# Fitting an antibody to the acidic face of a glutaredoxin

How do you grip a surface where greasy side chains sit among charged ones? On this glutaredoxin from Ornithinimicrobiaceae, the hydrophobic Val35, Val36 and Ala37 lie between Glu34 and the acidic Glu39, Asp41 and Glu42, with Arg3 and His19 nearby. A binder has to cover the nonpolar patch while making up for any water it strips from the charges.

Target sequence: MPRATLLTTTACHLCEDAHQELSRRAGCGELSLEVVAVESDEGRALVATHRPAMFPLVLLDGRPLGHGRLSRRRLDAALRSGKVR

Starting antibody Fv: VH: EVQLQESGPSLVKPSQTLSLTCSVTGDSITYASWSWIRKFPGNKLEYMGYIFLNGITYYHPSLKSRISITRDTSKNQYYLQLNSVTTEDTATYYCARSTSDYWGQGTSVTVSS VL: DIVLTQSPATLSVTPGDSVSLSCRASQSVSRLLHWYQQKSHESPRLLIKYANQLDSGIPSRFSGSGSGTDFTLSINSVETEDFGMYFCQQSLSSPRTFGGGTKLEIK

Structure prediction before any mutation:
Amino acid sequence: MPRATLLTTTACHLCEDAHQELSRRAGCGELSLEVVAVESDEGRALVATHRPAMFPLVLLDGRPLGHGRLSRRRLDAALRSGKVR
Amino acid sequence: EVQLQESGPSLVKPSQTLSLTCSVTGDSITYASWSWIRKFPGNKLEYMGYIFLNGITYYHPSLKSRISITRDTSKNQYYLQLNSVTTEDTATYYCARSTSDYWGQGTSVTVSS
Amino acid sequence: DIVLTQSPATLSVTPGDSVSLSCRASQSVSRLLHWYQQKSHESPRLLIKYANQLDSGIPSRFSGSGSGTDFTLSINSVETEDFGMYFCQQSLSSPRTFGGGTKLEIK
């Protein structure tokens, strides 16, 4: 099962939107979800590693899917072909 | 279905090292975070620490000098090592996925002479 | 360390009662607050994640609310299988910490 990591900050509408969508897919069994706050120790480590230009940052199986507005199209493509990436 | 199972000794003498193994089936441990949690007599829970998806470990400060959490992705196992135990380390030890949706059954460990 | 203070320590109720359990954090944990149930001789069971999200397979009589420092777990019409220990846990800052627990027992 693909594993998504959602790196979020407070007062972030795009983070809330991504959280809702990824939680919905996790509930359907399409992925598992771990939410990481940017202000946490692990969140700061992810920022240092990936240096996202904006939030949220989404990782799929440890690799960046994107930052900012979550693209459902990009997510669907990654889930269909992510077995190779 | 994800399953976790603790294994290791049930009795350890003071000053020795407690070593526990968590065996994970039904999921790969590679891209998730994995925790050790213990329950003391008296129903108090302590989050001992976890290994994050990038391999960095996070430990309770009171344990930092004595604790080590490691993983072996080829065996799909992760480990707790707690050095220099005392009777105060007597507890039920649980492994869990750090999202806490899957827990092992727990293993009772007594530290006694 | 972020201290989580749960109250009351013990709550005695009759099946069918509705109850609320409190968890207060010593500093903000945002919405990174989770609730667990632990019955005798069982492993903890995740009930609520991220303050208000019901985990898969958990009955809808359970609900969570709050953010920042004040959080509540509510049980609407307690059933006999609900008696046991309830813990809150924060995952914002290392070390991750649990509250001291609330014992829900039959009156």
């Amino acid at each position: 099962m693909p594993r998504a990591t959602l790196l979020t900050t407070t007062a972030c509408h795009l983070c809330e939107d991504a959280h809702q969508e990824l939680s919905r897919r996790a509930g359907c069994g399409e992925l598992s979800l771990e939410v990481v706050a940017v202000e946490s120790d692990e969140g700061r480590a992810l920022v240092a590693t990936h240096r996202p230009a904006m939030f949220p940052l989404v990782l799929l199986d440890g690799r960046p899917l994107g930052h900012g507005r979550l693209s459902r199209r990009r997510l669907d493509a990654a889930l269909r072909s992510g077995k190779v990436r | 279905e994800v399953q976790l199972q603790e294994s290791g000794p049930s009795l350890v003498k003071p000053s020795q090292t407690l070593s526990l193994t968590c065996s994970v089936t039904g999921d790969s441990i590679t891209y998730a975070s994995w925790s050790w949690i213990r329950k003391f007599p008296g129903n108090k829970l302590e989050y001992m620490g976890y290994i994050f998806l990038n391999g960095i470990t996070y430990y309770h400060p009171s344990l930092k000098s004595r604790i080590s959490i490691t993983r072996d992705t080829s065996k799909n196992q992760y480990y707790l090592q707690l050095n220099s135990v005392t009777t105060e380390d007597t507890a039920t030890y649980y492994c869990a996925r750090s999202t806490s949706d899957y827990w092992g059954q727990g293993t009772s460990v007594t530290v006694s002479s | 360390d972020i201290v989580l203070t749960q109250s009351p320590a013990t709550l005695s109720v009759t099946p069918g009662d509705s109850v609320s359990l409190s968890c207060r954090a010593s500093q903000s944990v945002s919405r990174l607050l989770h609730w667990y149930q632990q019955k005798s001789h069982e492993s903890p069971r995740l009930l609520i994640k991220y303050a208000n999200q019901l985990d898969s397979g958990i009955p809808s009589r359970f609900s969570g609310s709050g953010s920042g420092t004040d959080f509540t777990l509510s049980i609407n019409s307690v059933e006999t299988e609900d008696f046991g220990m309830y813990f809150c846990q924060q995952s914002l800052s290392s070390p991750r910490t649990f509250g001291g627990g609330t014992k829900l027992e039959i009156k």

Every structure and outcome here is a computational prediction, and real binding may differ. Numbering is sequential along each chain. Antibody residues are marked heavy-chain or light-chain, and all others belong to the target. Each round tests a mutation against the baseline, the best design so far.

## The light-chain loops near Glu39 and His19

Does predicted binding get better or worse with light-chain Ser30Tyr?

Result: Most likely neither, so the baseline stays. In CDR-L1, the serine only grazes Thr10 and Glu39, whereas the tyrosine rests against Glu39. Light-chain Ser94 gains a backbone hydrogen bond to Asp41, but light-chain Tyr50 loses touch with His19, so the changes may cancel.

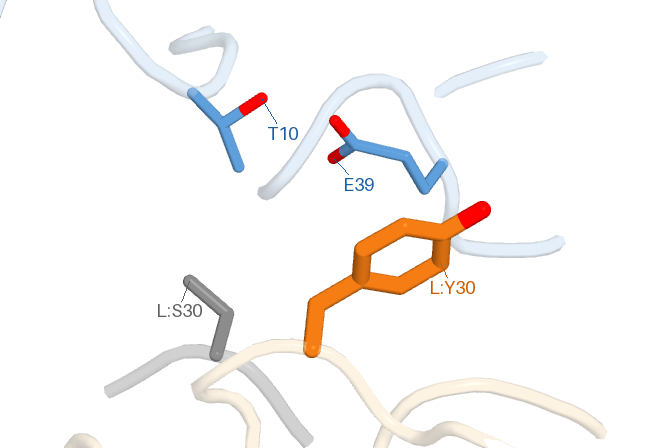
Light-chain Ser30Tyr near Thr10 and Glu39, with the old side chain gray, the new one orange and target residues blue. Each close-up shows one of several predicted models, with close polar atoms joined by dashes; only those that persist from model to model count as bonds in the text.

What should light-chain Tyr50His do to complex formation?

Result: It is predicted to make little difference, and the tyrosine stays. This CDR-L2 tyrosine lies against His19 and Val35 and hydrogen-bonds to the Val35 backbone. Histidine keeps only the Val35 packing, which suggests the other contacts are dispensable.

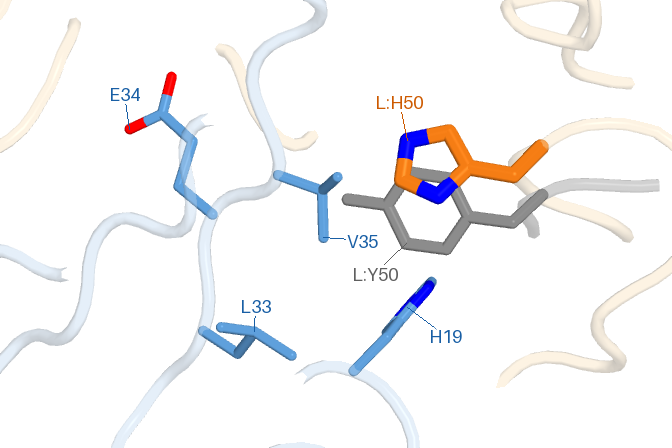
Light-chain Tyr50His with His19, Leu33, Glu34 and Val35.

Does light-chain Arg31Phe improve binding, or is it a liability?

Result: It improves predicted binding and enters the baseline. The CDR-L1 arginine has no lasting contact with the target, while phenylalanine settles against His19 and Val35. A flat, nonpolar ring probably covers this patch better than a flexible, charged chain.

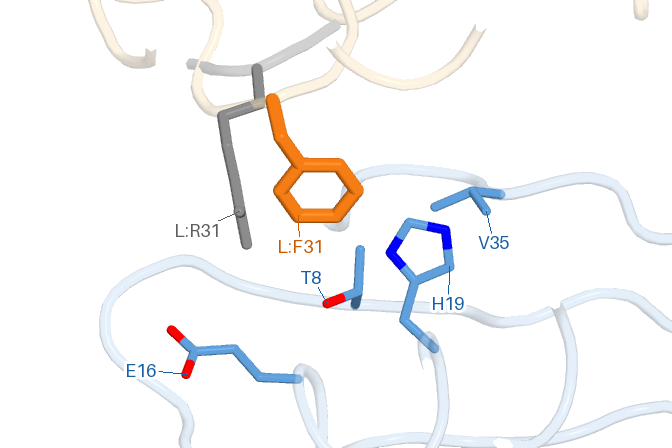
Light-chain Arg31Phe with Thr8, Glu16, His19 and Val35.

## Around Arg3, Glu34 and Glu42

Good or bad for binding: heavy-chain Asp27Trp?

Result: Very bad, by the prediction, and it is dropped. The CDR-H1 aspartate forms a salt bridge with Arg3. With tryptophan, the complex cannot be placed reliably, so there are no new contacts to interpret. Lost charge and added bulk are both possible causes.

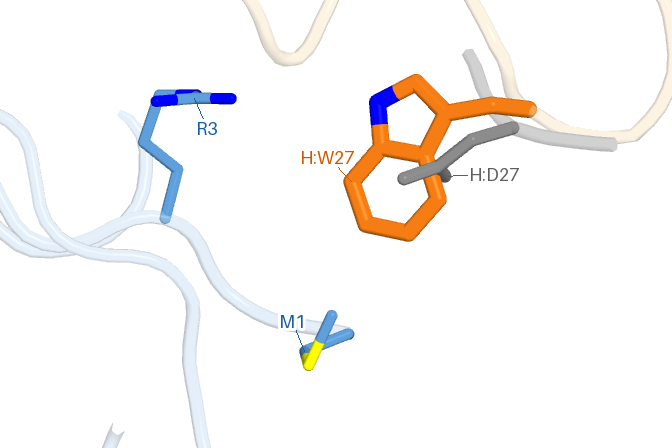
Heavy-chain Asp27Trp beside Met1 and Arg3.

In the model, does heavy-chain Tyr50Lys tighten or loosen the complex?

Result: It loosens the modelled complex, so the tyrosine remains. This CDR-H2 residue both touches Glu42 and hydrogen-bonds to it. Lysine keeps the packing and forms salt bridges with Glu34 and Glu42. However, the neighbouring contacts reshuffle, and heavy-chain Ser33 loses its hydrogen bond to Glu34. The new ion pairs may not repay the cost of burying a charge.

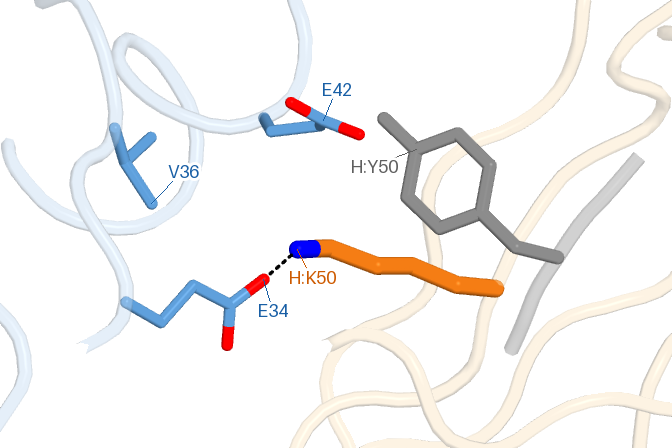
Heavy-chain Tyr50Lys with Glu34, Val36 and Glu42.

Is binding expected to get better or worse with light-chain Leu32Phe?

Result: Better, most likely, and the baseline takes it on. The CDR-L1 leucine leans on Val35, while phenylalanine spreads across Val35, Val36 and Ala37. The broader ring plausibly shields more of this hydrophobic strand from water.

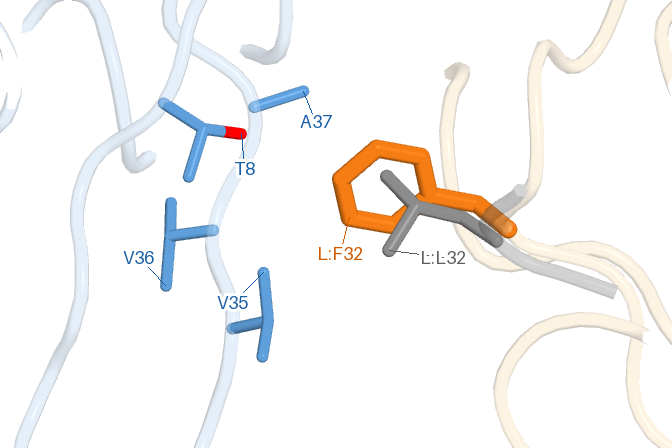
Light-chain Leu32Phe with Thr8, Val35, Val36 and Ala37.

How is heavy-chain Ser98Arg predicted to affect complex formation?

Result: It strongly disfavours the predicted complex and is set aside. The CDR-H3 serine has no persistent target contact. Arginine pairs with Glu34 and Glu42, while light-chain Leu92 slips off Glu39. Since light-chain Arg96 already engages Glu42, another large cation may crowd the site.

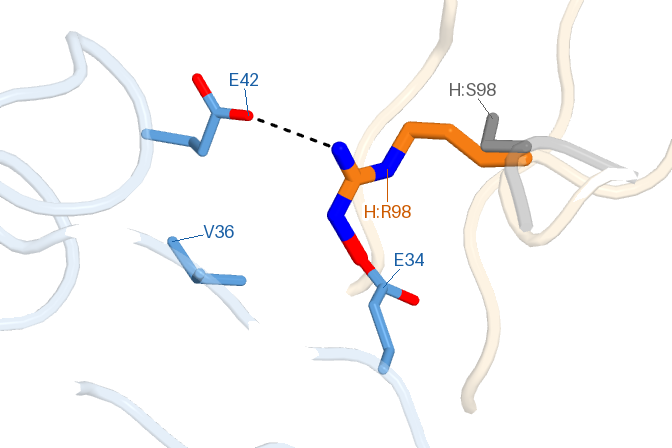
Heavy-chain Ser98Arg with Glu34, Val36 and Glu42.

Is light-chain Arg96Tyr an improvement or a liability?

Result: It is a major liability for predicted binding, so the arginine stays. Its salt bridge from CDR-L3 to Glu42 gives way to a hydrogen bond and packing, and heavy-chain Tyr58 gains a hydrogen bond to the Asp41 backbone. These neutral contacts apparently cannot replace a well-placed countercharge.

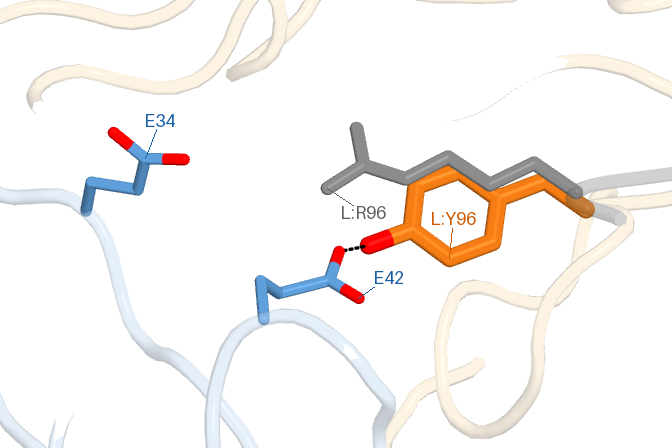
Light-chain Arg96Tyr with Glu34 and Glu42.

## From Val35 to Leu46, and across to Arg3

Good or bad for binding: light-chain Phe32Ile?

Result: Bad, in the prediction, and phenylalanine is retained. The pose shifts, and isoleucine meets Glu39 and Ser40 instead of Val35, Val36 and Ala37. Heavy-chain contacts with Arg3, Val36 and Glu42 also fall away. With both leucine and isoleucine trailing phenylalanine, the ring's shape seems to matter beyond simple greasiness.

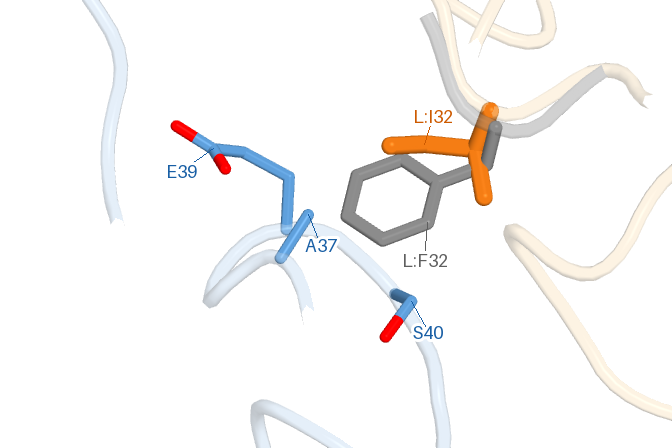
Light-chain Phe32Ile with Ala37, Glu39 and Ser40, the old binder overlaid on the new pose.

Does heavy-chain Tyr58Leu tighten or loosen the computed complex?

Result: It loosens the computed complex considerably and is discarded. Both side chains lie against Asp41 and Glu42 from CDR-H2, so the local contacts explain little. Elsewhere, heavy-chain Phe52 loses Val36, and the heavy-chain Ser28 backbone lets go of Arg3. The tyrosine may help seat the heavy chain.

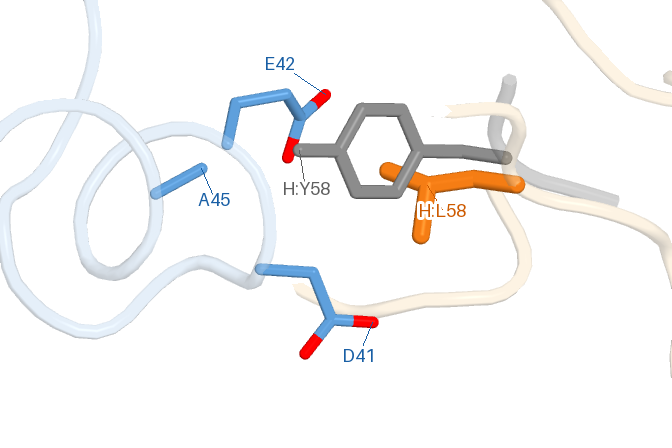
Heavy-chain Tyr58Leu with Asp41, Glu42 and Ala45.

Will predicted binding be better or worse with heavy-chain Asp27Thr?

Result: Much worse, most likely, so the aspartate stays. Threonine replaces the salt bridge to Arg3 with a hydrogen bond. Because this small residue fares badly too, bulk alone cannot explain the trouble at this position, and the negative charge probably matters in this baseline.

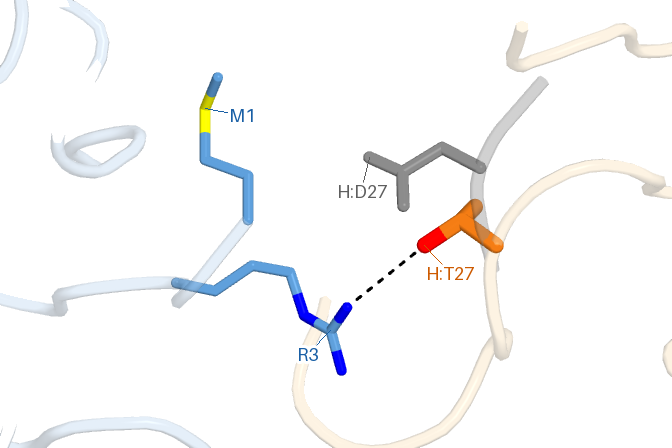
Heavy-chain Asp27Thr beside Met1 and Arg3.

What would you predict for complex formation with heavy-chain Phe52Tyr?

Result: It is predicted to be strongly disfavoured, and the baseline stands. The CDR-H2 phenylalanine nestles against Val36, Glu42 and Leu46. Tyrosine gives up Val36, and heavy-chain Tyr31 loses Gly62. The added hydroxyl finds no hydrogen bond on the target and may push the ring out of a snug, largely nonpolar spot.

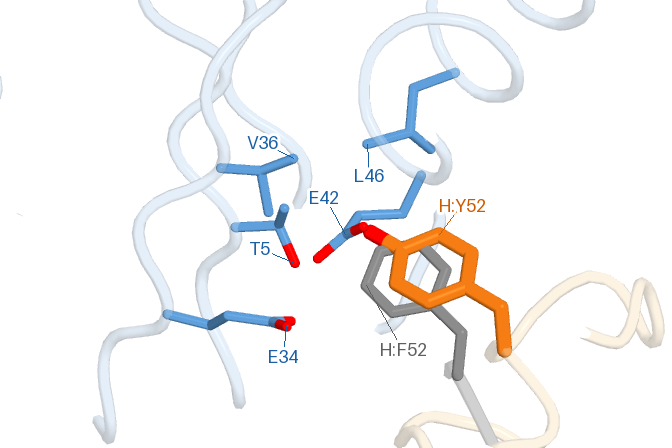
Heavy-chain Phe52Tyr with Thr5, Glu34, Val36, Glu42 and Leu46.

## CDR-H1 and the light-chain rim

Does heavy-chain Ser28Thr help binding, or is it a liability?

Result: Neither; it is predicted to be neutral and is not adopted. Both residues hydrogen-bond to Arg3 through the CDR-H1 backbone, which is presumably why an extra methyl group matters little.

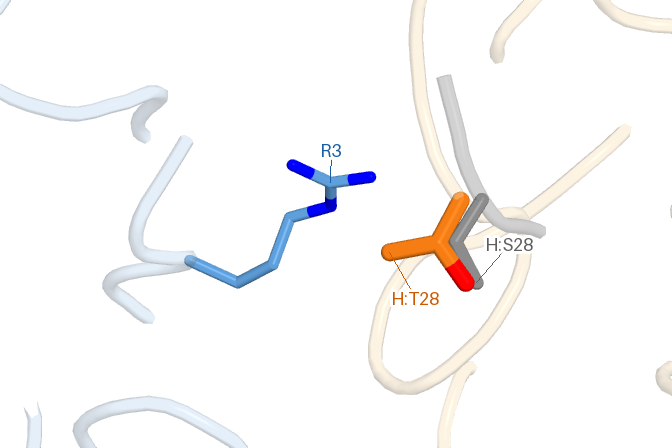
Heavy-chain Ser28Thr next to Arg3.

Good or bad for binding: light-chain Leu92Phe?

Result: Neither good nor bad in the model, so leucine remains. Phenylalanine keeps this CDR-L3 position's contact with Glu39 and adds Ala37. Light-chain Ser94 also reaches Asp41, and light-chain Arg96 pairs with Glu34. The contacts do not explain why these additions bring no clear gain.

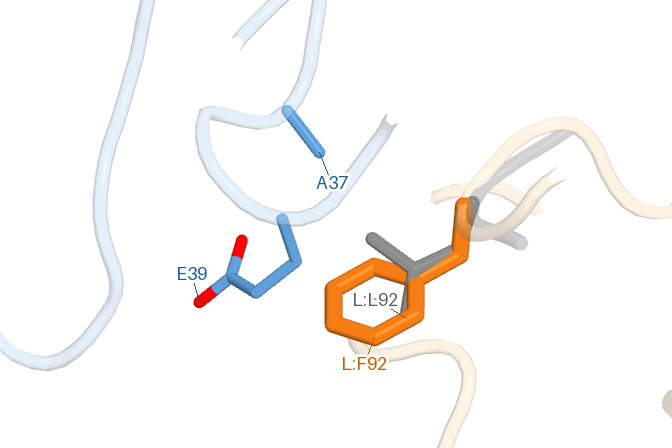
Light-chain Leu92Phe with Ala37 and Glu39.

In the model, does heavy-chain Ala32Gly tighten or loosen the complex?

Result: It tightens the modelled complex and joins the baseline. Alanine only brushes Arg3, and glycine only brushes Arg3 and Glu34, so the larger changes lie elsewhere. Heavy-chain Tyr31 hydrogen-bonds to the Asp61 backbone, the heavy-chain Ser33 backbone bonds to Glu34, and light-chain Arg96 adds a salt bridge to Glu34.

Meanwhile, heavy-chain Asp27 and Ser28 release Arg3, and heavy-chain Thr99 leaves Glu34. Glycine's small size and flexibility may let CDR-H1 settle into an arrangement that no longer needs the Arg3 salt bridge.

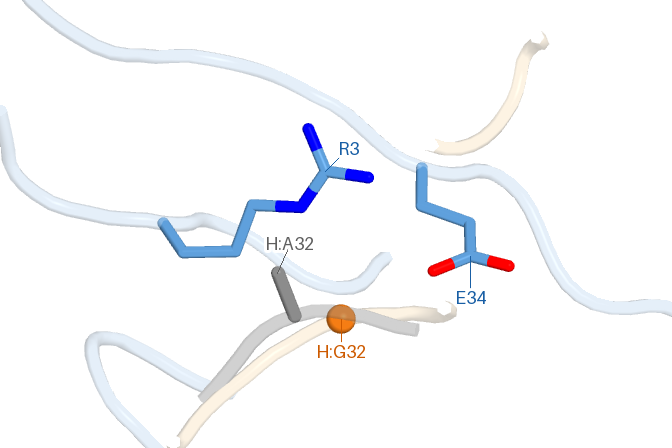
Heavy-chain Ala32Gly with Arg3 and Glu34.

Is binding likely to get better or worse with light-chain Phe31Tyr?

Result: Most likely neither, and phenylalanine stays. Tyrosine holds on to His19 but loses Val35. An aromatic ring against His19 may be the main thing this position needs.

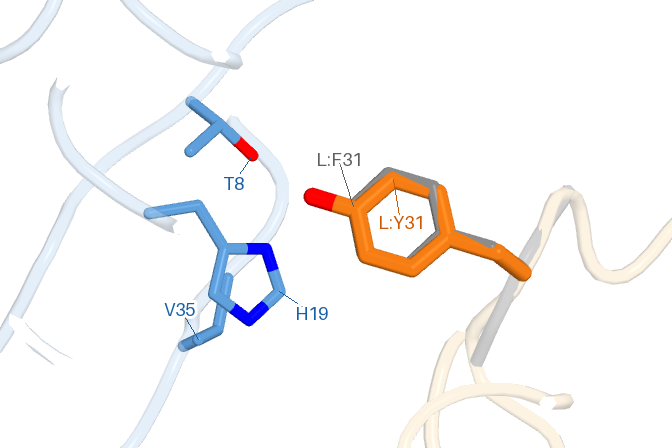
Light-chain Phe31Tyr with Thr8, His19 and Val35.

## What this surface wants

The best design carries light-chain Arg31Phe, light-chain Leu32Phe and heavy-chain Ala32Gly. It is predicted to bind far better than the starting antibody, with a confidently modelled interface.

Final design: VH: EVQLQESGPSLVKPSQTLSLTCSVTGDSITYGSWSWIRKFPGNKLEYMGYIFLNGITYYHPSLKSRISITRDTSKNQYYLQLNSVTTEDTATYYCARSTSDYWGQGTSVTVSS VL: DIVLTQSPATLSVTPGDSVSLSCRASQSVSFFLHWYQQKSHESPRLLIKYANQLDSGIPSRFSGSGSGTDFTLSINSVETEDFGMYFCQQSLSSPRTFGGGTKLEIK

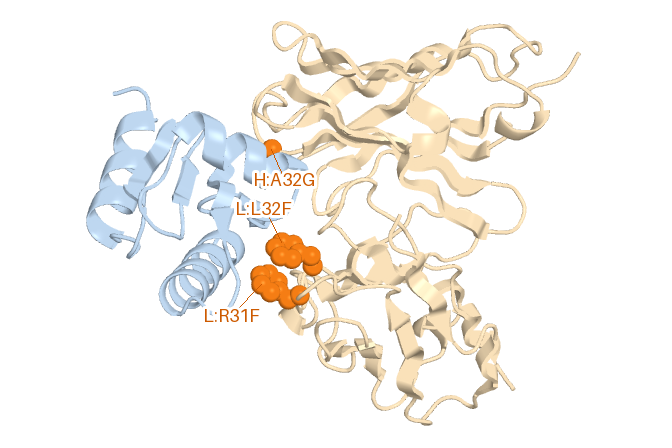
The final complex, with the target pale blue, the binder pale orange and side chains that differ from the start as orange spheres.

The predictions favour aromatic rings over the hydrophobic strand and its surroundings. Light-chain position 31 takes phenylalanine or tyrosine against His19, and light-chain Phe32 covers Val35 through Ala37. Heavy-chain Phe52 fits against Val36 and Leu46, while heavy-chain Tyr50 and Tyr58 flank Glu42.

Among the polar contacts, they favour light-chain Arg96 paired with Glu34 and Glu42, and heavy-chain Ser33 hydrogen-bonded to Glu34, with glycine just before it. Heavy-chain Asp27 is best kept, although both replacements were tested before its salt bridge disappeared. Light-chain positions 30, 50 and 92 and heavy-chain position 28 tolerate the changes tried.

The predictions argue against a hydroxyl on heavy-chain Phe52, branched aliphatic replacements for light-chain Phe32 or heavy-chain Tyr58, and extra positive charge at heavy-chain positions 50 or 98. Even on this acidic face, a new salt bridge does not guarantee better predicted binding.